# A nanobody against a bacterial DUF86 protein

The starting design was a 115-residue nanobody that sat against the helices and adjoining loops of a bacterial DUF86 domain-containing protein, using its framework as well as its CDRs. All structures and binding outcomes here were computed, and none was measured.

Target sequence: MIDDIIINKSETIKRCIKRINEEYEDNPENLNEYRRQDSIILNIQRLCEACIDIATHIIRKKKLGVPQSSKDSFQILEDNKIIPKELSERLQGMVGFRNVAVHDYQTLNLSIVEKVVEDYIYDGIKLCKEIIKDQKEFKNL

Starting nanobody: QVQLQESGGGLVQAGGSLRLSCAASGSISDDDRFTWYRQAPGKQREWVATMAGTIDIIYASSVEGRFTLSRDNAKNTVYLQMNSLKPEDTAVYYCNLRDEVSAYWGQGTQVTVSS

Structure prediction before any mutation:
Amino acid sequence: MIDDIIINKSETIKRCIKRINEEYEDNPENLNEYRRQDSIILNIQRLCEACIDIATHIIRKKKLGVPQSSKDSFQILEDNKIIPKELSERLQGMVGFRNVAVHDYQTLNLSIVEKVVEDYIYDGIKLCKEIIKDQKEFKNL
Amino acid sequence: QVQLQESGGGLVQAGGSLRLSCAASGSISDDDRFTWYRQAPGKQREWVATMAGTIDIIYASSVEGRFTLSRDNAKNTVYLQMNSLKPEDTAVYYCNLRDEVSAYWGQGTQVTVSS
């Protein structure tokens, strides 16, 4: 049985991607428009929070320890073979971006935002797939 | 290198339907992302729908409930079923494929919806 928390967070991730795509339109110049930039950054933050919530939930459910940070949540999933290393590294990188974006827009590198919008936000969907796969295998033990 | 070819565009009356196809020149992976964009004359490109993997499909608010995105991996083809078409849907529709390395674009197909 798929966990309701995972279903709800997966829908949140999809809604964030939808809003980001509606603002970005595959046009890097849209990142220079402050209204669009603000919406994109907010939805990246919400997407990151949903991913962290998924990780934290699984760590608690499986009693895998106590994460020392949001990034550590993904490292614990990787160490327990719940997600592959590449996905863990990309999710940890996106959390690093979220932390900078929360504190100082003026230092924000728009080329990094471009990469996040075009690629890294879809790692949230990959995370959901890996967690669903793991829950099915865990249940059968 | 992947080449994309869109087809299925044309002229249709409001309320009608069209199905667009995007054929890829090589095998497509379940991890590949397919996106449809559209651009009307004098307007910015508009995101229409993204298929992130085989089942995760996300639609723009302007088309949700009317358009359906699907894929046939055996034919290396993605489809956009467009129902209840409106004059506002008139645009050149572009298919985009993004793999781990690159993004690829088709040449576009014209969709014209008349009143």

Numbering runs sequentially along each chain, without an antibody scheme. The nanobody's framework lay across target residues Lys18, Asn21, Glu22, Glu25 and Asp26. CDR2 covered the helical surface from Lys14 and Ile17 to Tyr122 and Ile125, while CDR1 and CDR3 each reached toward the target's Glu118. Mutations below are all in the nanobody, and each mutant was compared with its parent, the best design up to that point.

## CDR2 and the helical face

The first mutation, p.Ile58Val, shortened a CDR2 side chain that rested on the target's Ile17 and Lys18. I read the prediction as a large loss for binding. No reliable docked arrangement emerged, suggesting that even one missing carbon left this hydrophobic contact underfilled.

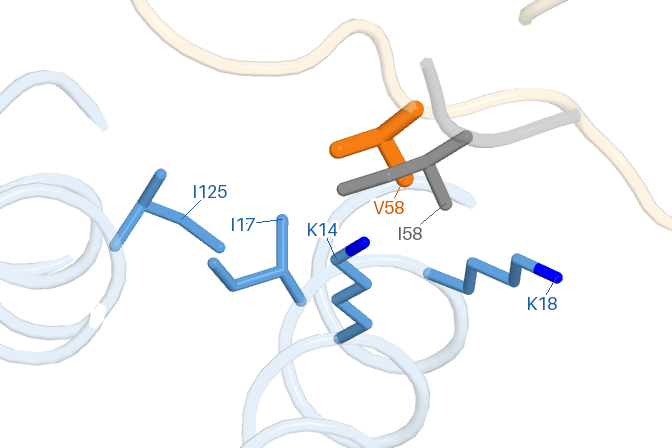
The p.Ile58Val site with target Lys14, Ile17, Lys18 and Ile125, showing the old side chain in gray, the new one in orange and target residues in blue. Throughout, dashed lines are the polar contacts of just the one model drawn; some don't hold up in repeat predictions, and the text doesn't count them.

In p.Thr50Ile, a CDR2 threonine lying against the target's Tyr122 became larger and nonpolar. Predicted binding strength was far below the parent's. The model could not place the nanobody with confidence; perhaps there was too little room beside the ring.

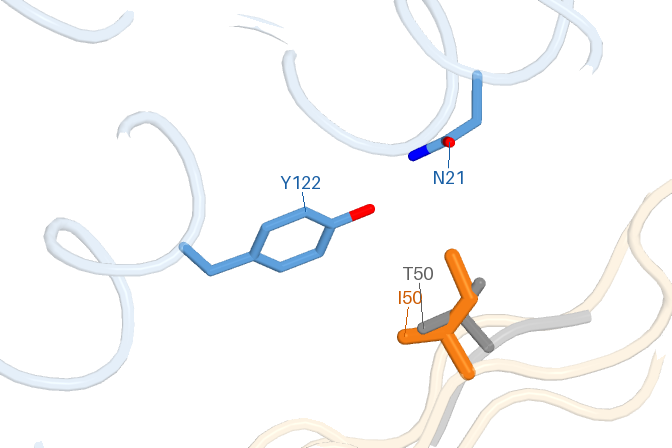
The p.Thr50Ile site with target Asn21 and Tyr122.

With p.Ile58Leu, the side chain on target Ile17 and Lys18 kept its size but branched differently. The modelled complex appeared less stable than the parent's. Leucine met Lys14 and Ile17 instead. The nanobody's Trp47 lost its backbone hydrogen bond to target Glu25, although it and Tyr37 now leaned on that residue. Shape evidently mattered as well as volume.

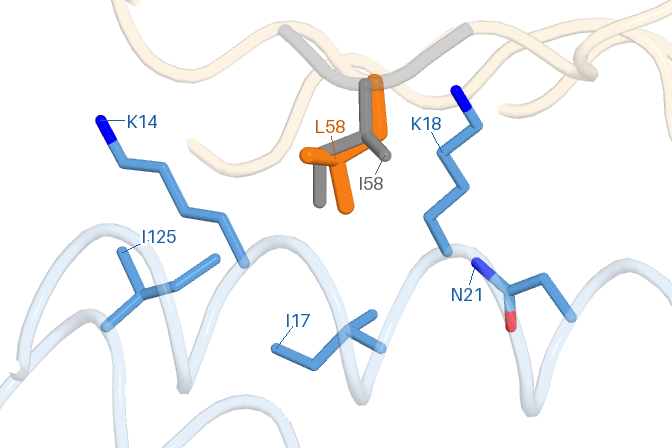
The p.Ile58Leu site with target Lys14, Ile17, Lys18, Asn21 and Ile125.

The p.Thr54Asp mutation added a charge at a CDR2 position with no lasting target contact. This mutant was expected to bind about as well as the parent. Aspartate found no steady partner either, which probably explained the indifference, and it was not kept.

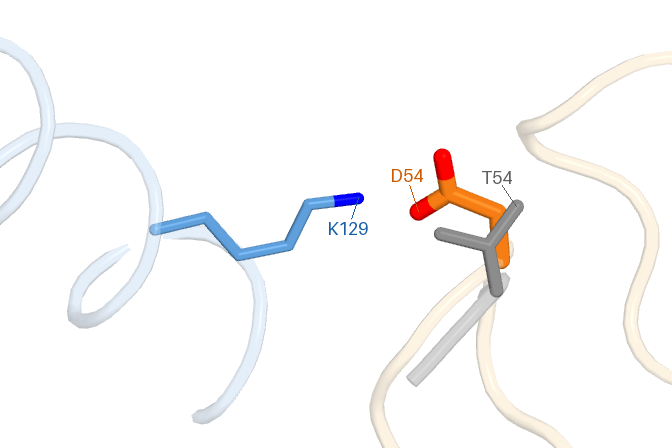
The p.Thr54Asp site with target Lys129.

Next, p.Asp56Arg reversed the charge of a CDR2 residue that touched target Ile125 and formed a salt bridge with Lys14. To my eye, the computed result was a severe loss for binding. No convincing complex was found, plausibly because a long, positive side chain was unwelcome beside the lysine.

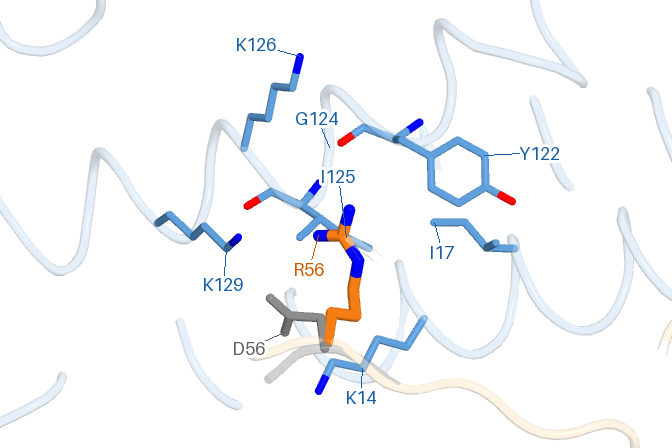
The p.Asp56Arg mutant overlaid on the parent's pose, with nearby target residues including Lys14, Ile17, Tyr122 and Ile125.

## Around the target's Glu118 and Tyr122

In CDR3, p.Arg98Asp replaced the arginine that paired with target Glu118. Modelled affinity fell far below the parent's. Aspartate made no steady contact, and the backbone bond from the nanobody's Trp47 to Glu25 disappeared too. A short acid was presumably no partner for a glutamate.

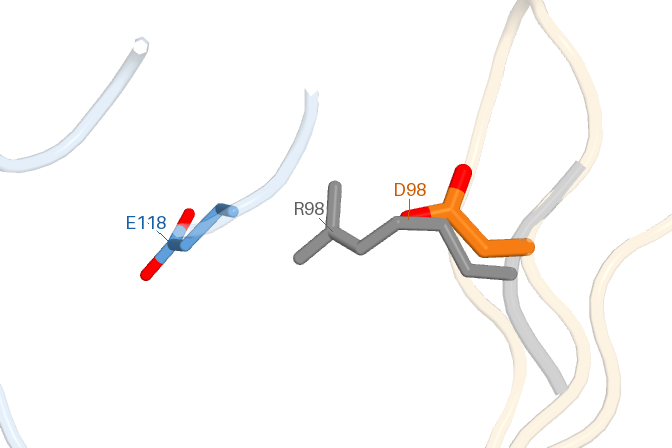
The p.Arg98Asp site with target Glu118.

One mutant combined p.Thr50Phe and p.Asp56Tyr, putting rings where threonine had met target Tyr122 and aspartate had met Lys14 and Ile125. With both, the complex was predicted to be much less stable than the parent's. It had no dependable pose. Crowding seemed likely, though I could not assign it to either ring.

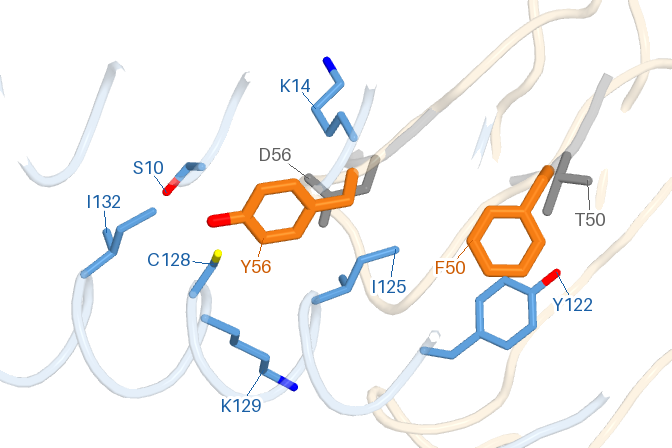
The p.Thr50Phe and p.Asp56Tyr sites with target residues including Lys14, Tyr122, Ile125 and Lys129.

Another paired p.Arg33Trp with p.Asp56Thr. In CDR1, Arg33 had hydrogen-bonded to the backbone of target Glu118, formed a salt bridge with Asp119 and lain against Tyr122; Asp56 had contacted Lys14 and Ile125. The mutant was expected to bind far less avidly than the parent, and its placement was uncertain. Neither new side chain could form a salt bridge, but their effects could not be separated.

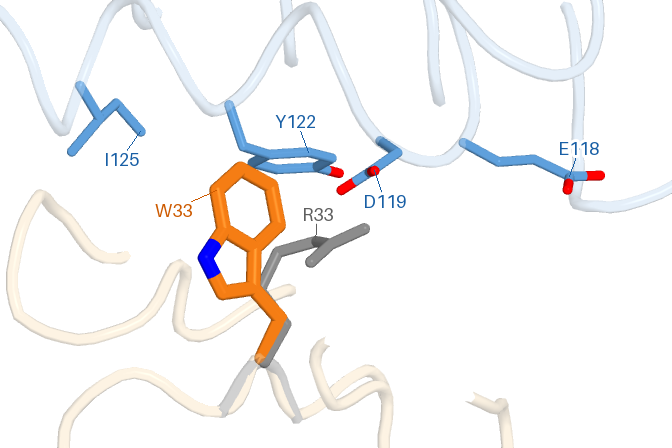
The p.Arg33Trp mutation overlaid on the parent's pose, with target Glu118, Asp119, Tyr122 and Ile125.

The p.Arg98Glu mutation put a longer acid in place of the arginine bridging to target Glu118. As I saw it, this was a major predicted loss for binding. Glutamate only grazed Glu118, and a new hydrogen bond from the nanobody's Gln44 to target Asn30 did not compensate. Extra reach apparently could not replace the positive charge.

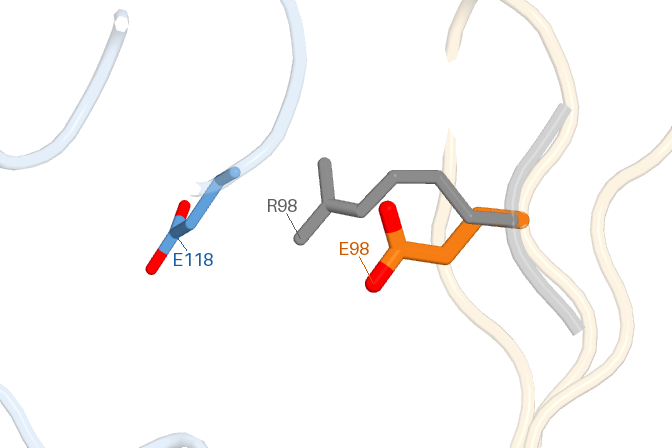
The p.Arg98Glu site with target Glu118.

In CDR2, p.Ala52Ser and p.Gly53Gln together changed an alanine resting on target Tyr122 and a glycine with no steady contact. Computed binding was much weaker than for the parent. With no trustworthy pose to inspect, the cause remained unclear, and either mutation could have been responsible.

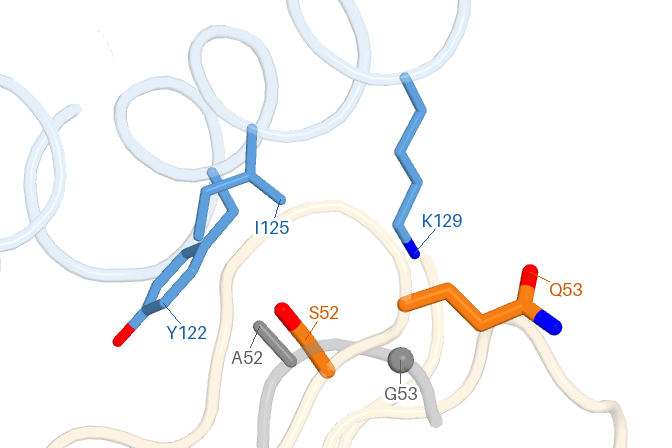
The p.Ala52Ser and p.Gly53Gln mutant overlaid on the parent's pose, with target Tyr122, Ile125 and Lys129.

On its own, p.Arg33Tyr exchanged the arginine touching target Glu118, Asp119 and Tyr122 for an aromatic residue. The predicted complex looked far less stable than the parent's, and the model settled on no clear arrangement. Like tryptophan, tyrosine offered a flat surface but lacked the charge that probably suited this acidic patch.

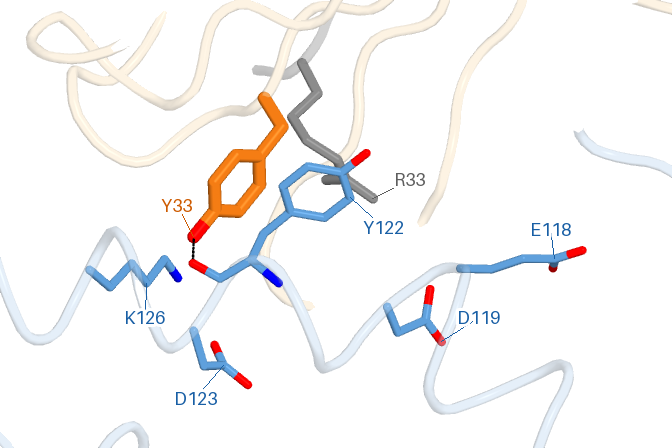
The p.Arg33Tyr site with target residues including Glu118, Asp119 and Tyr122.

## CDR2 and the other loops

The pair p.Ile58Phe and p.Tyr59Leu altered the isoleucine on target Ile17 and Lys18 and a neighbor that only brushed Lys18. The model had this mutant binding much less avidly than the parent. Phenylalanine reached Lys14, Ile17 and Ile125, leucine skimmed Lys18 and Glu22, and the nanobody's Trp47 again lost its backbone bond to Glu25. The resemblance to p.Ile58Leu suggested a disturbed fit, although position 59 might have contributed.

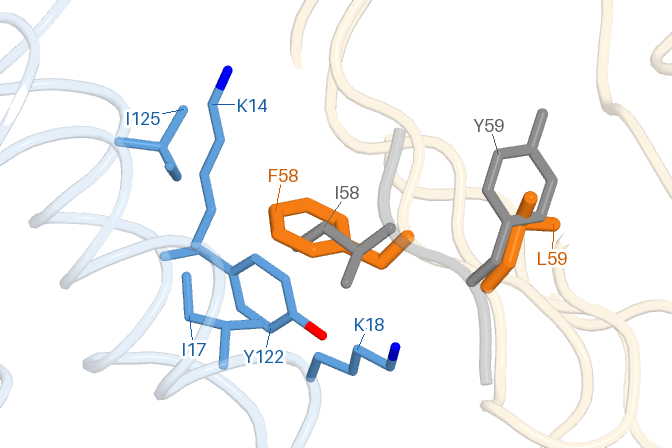
The p.Ile58Phe and p.Tyr59Leu sites with target Lys14, Ile17, Lys18, Tyr122 and Ile125.

With p.Arg98Leu, the CDR3 partner of target Glu118 became neutral and hydrophobic. I took the prediction as a heavy loss for binding. Leucine scarcely reached Glu118. Since both acids had also fared badly, the missing salt bridge was a better common explanation than repulsion alone.

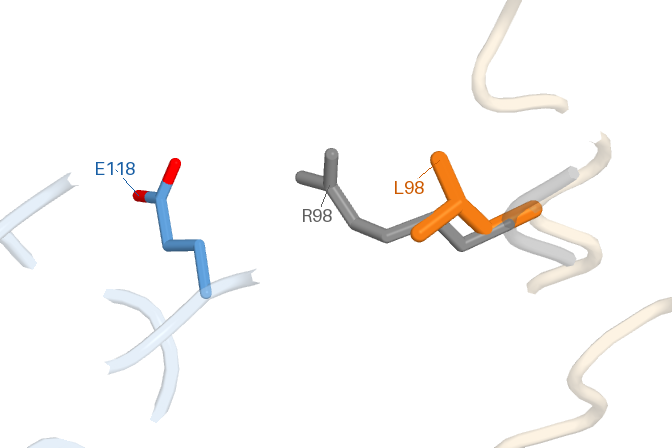
The p.Arg98Leu site with target Glu118.

The p.Gly53Asp mutation added an acid where the CDR2 glycine had made no steady contact. Predicted binding strength was higher than the parent's. Aspartate lay against target Lys129 and formed a salt bridge with it, the likely source of the gain. The same residue at position 54 had found no partner, so placement seemed decisive. This mutant became the parent.

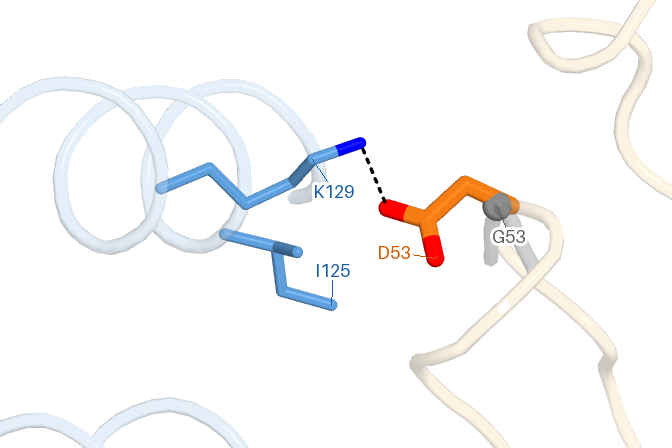
The p.Gly53Asp site with target Ile125 and Lys129.

On that background came p.Arg33Tyr again, replacing an arginine that still bonded to the backbone of target Glu118 and rested on Tyr122. The modelled complex appeared much less stable than the new parent's. Once more there was no credible pose, so the added Lys129 contact apparently could not stand in for the arginine.

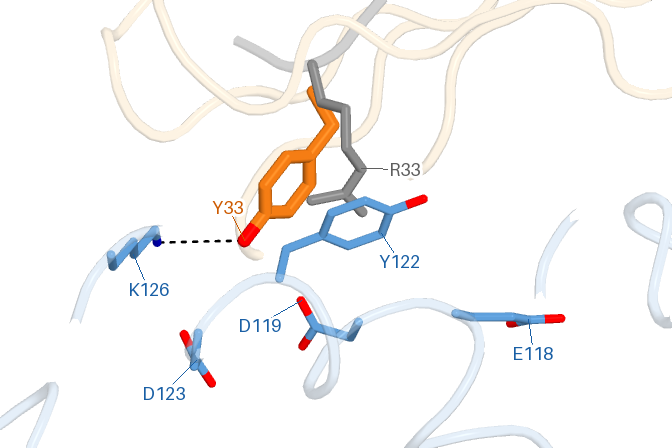
The p.Arg33Tyr site in the Asp53 background, with target residues including Glu118, Asp119 and Tyr122.

Then p.Asp56Asn neutralized the residue contacting target Lys14 and Ile125, while p.Val101Gly removed a CDR3 side chain with no steady contact. This mutant was expected to bind more avidly than the parent. Asparagine kept only the Ile125 contact, and glycine made none. The nanobody's Arg98, however, gained a salt bridge to target Asp26 and packed against Glu118. A more flexible CDR3 might have allowed this, but neither mutation was tested alone. The Lys14 salt bridge was dispensable here, and both mutations were carried forward.

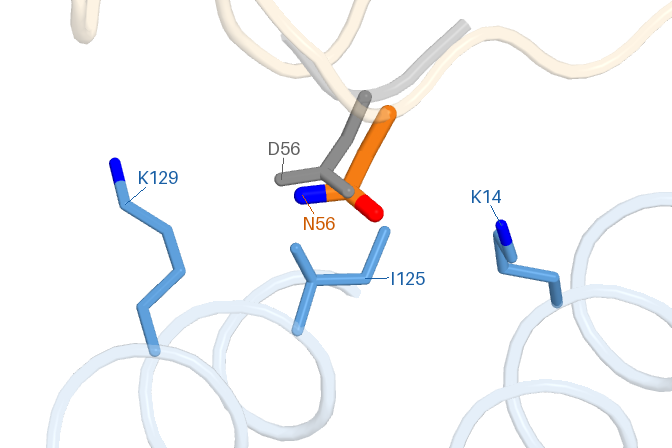
The p.Asp56Asn site with target Lys14, Ile125 and Lys129.

In CDR2, p.Ala52Gly and p.Tyr59Asn trimmed two residues that now made only glancing contacts, alanine with target Tyr122 and Ile125, and tyrosine with Lys18. In my reading, the pair was a large computed loss for binding. Glycine had no steady contact, asparagine still brushed Lys18, and the nanobody's Asp53 lost its bridge to Lys129. One or both original residues may have supported the loop's shape.

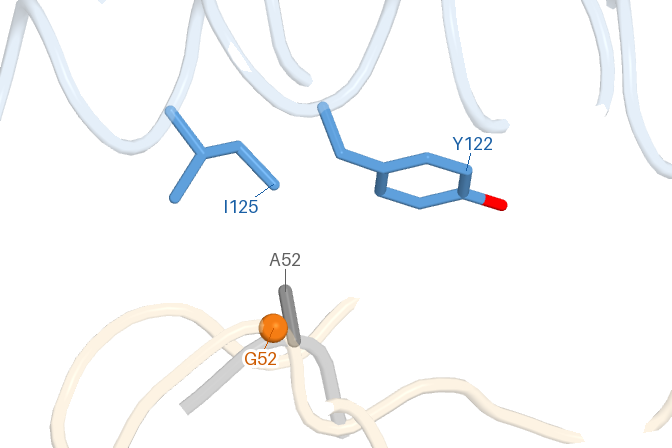
The p.Ala52Gly site with target Tyr122 and Ile125.

## The interface as a whole

The best design carried p.Gly53Asp, p.Asp56Asn and p.Val101Gly. It was predicted to bind better than the starting nanobody, with a confidently modelled interface in which its Asp31 also paired with target Lys129.

Final nanobody: QVQLQESGGGLVQAGGSLRLSCAASGSISDDDRFTWYRQAPGKQREWVATMADTINIIYASSVEGRFTLSRDNAKNTVYLQMNSLKPEDTAVYYCNLRDEGSAYWGQGTQVTVSS

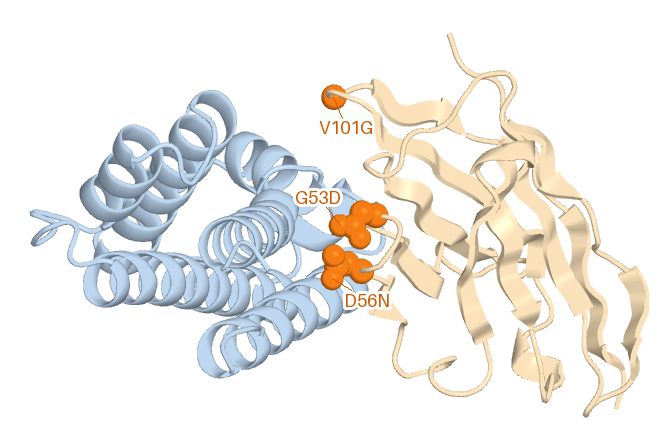
The final complex, with the target in pale blue, the nanobody in pale orange and side chains differing from the start as orange spheres.

The framework contacts persisted, though none was tested by mutation. The nanobody's Trp47 lay on target Lys18, Asn21 and Glu22, its Tyr37, Arg45 and Trp105 met Asp26, its Ser61 bonded to Lys18 and Glu22, and its Glu64 paired with Lys18.

Among the residues tried, the predictions favored arginines at nanobody positions 33 and 98, facing the target's acidic Glu118, Asp119 and Asp26, and aspartate at 53 for its Lys129. On the helical face they favored a close fit: isoleucine at 58 against target Ile17 and Lys18, threonine at 50 beside Tyr122, and a compact polar residue at 56, with asparagine there alongside glycine at 101. Ala52 and Tyr59 seemed safest left alone, though both were changed only in pairs. The predictions argued against replacing either arginine, reshaping Ile58, adding bulk at 50 or placing a long positive side chain beside the target's Lys14.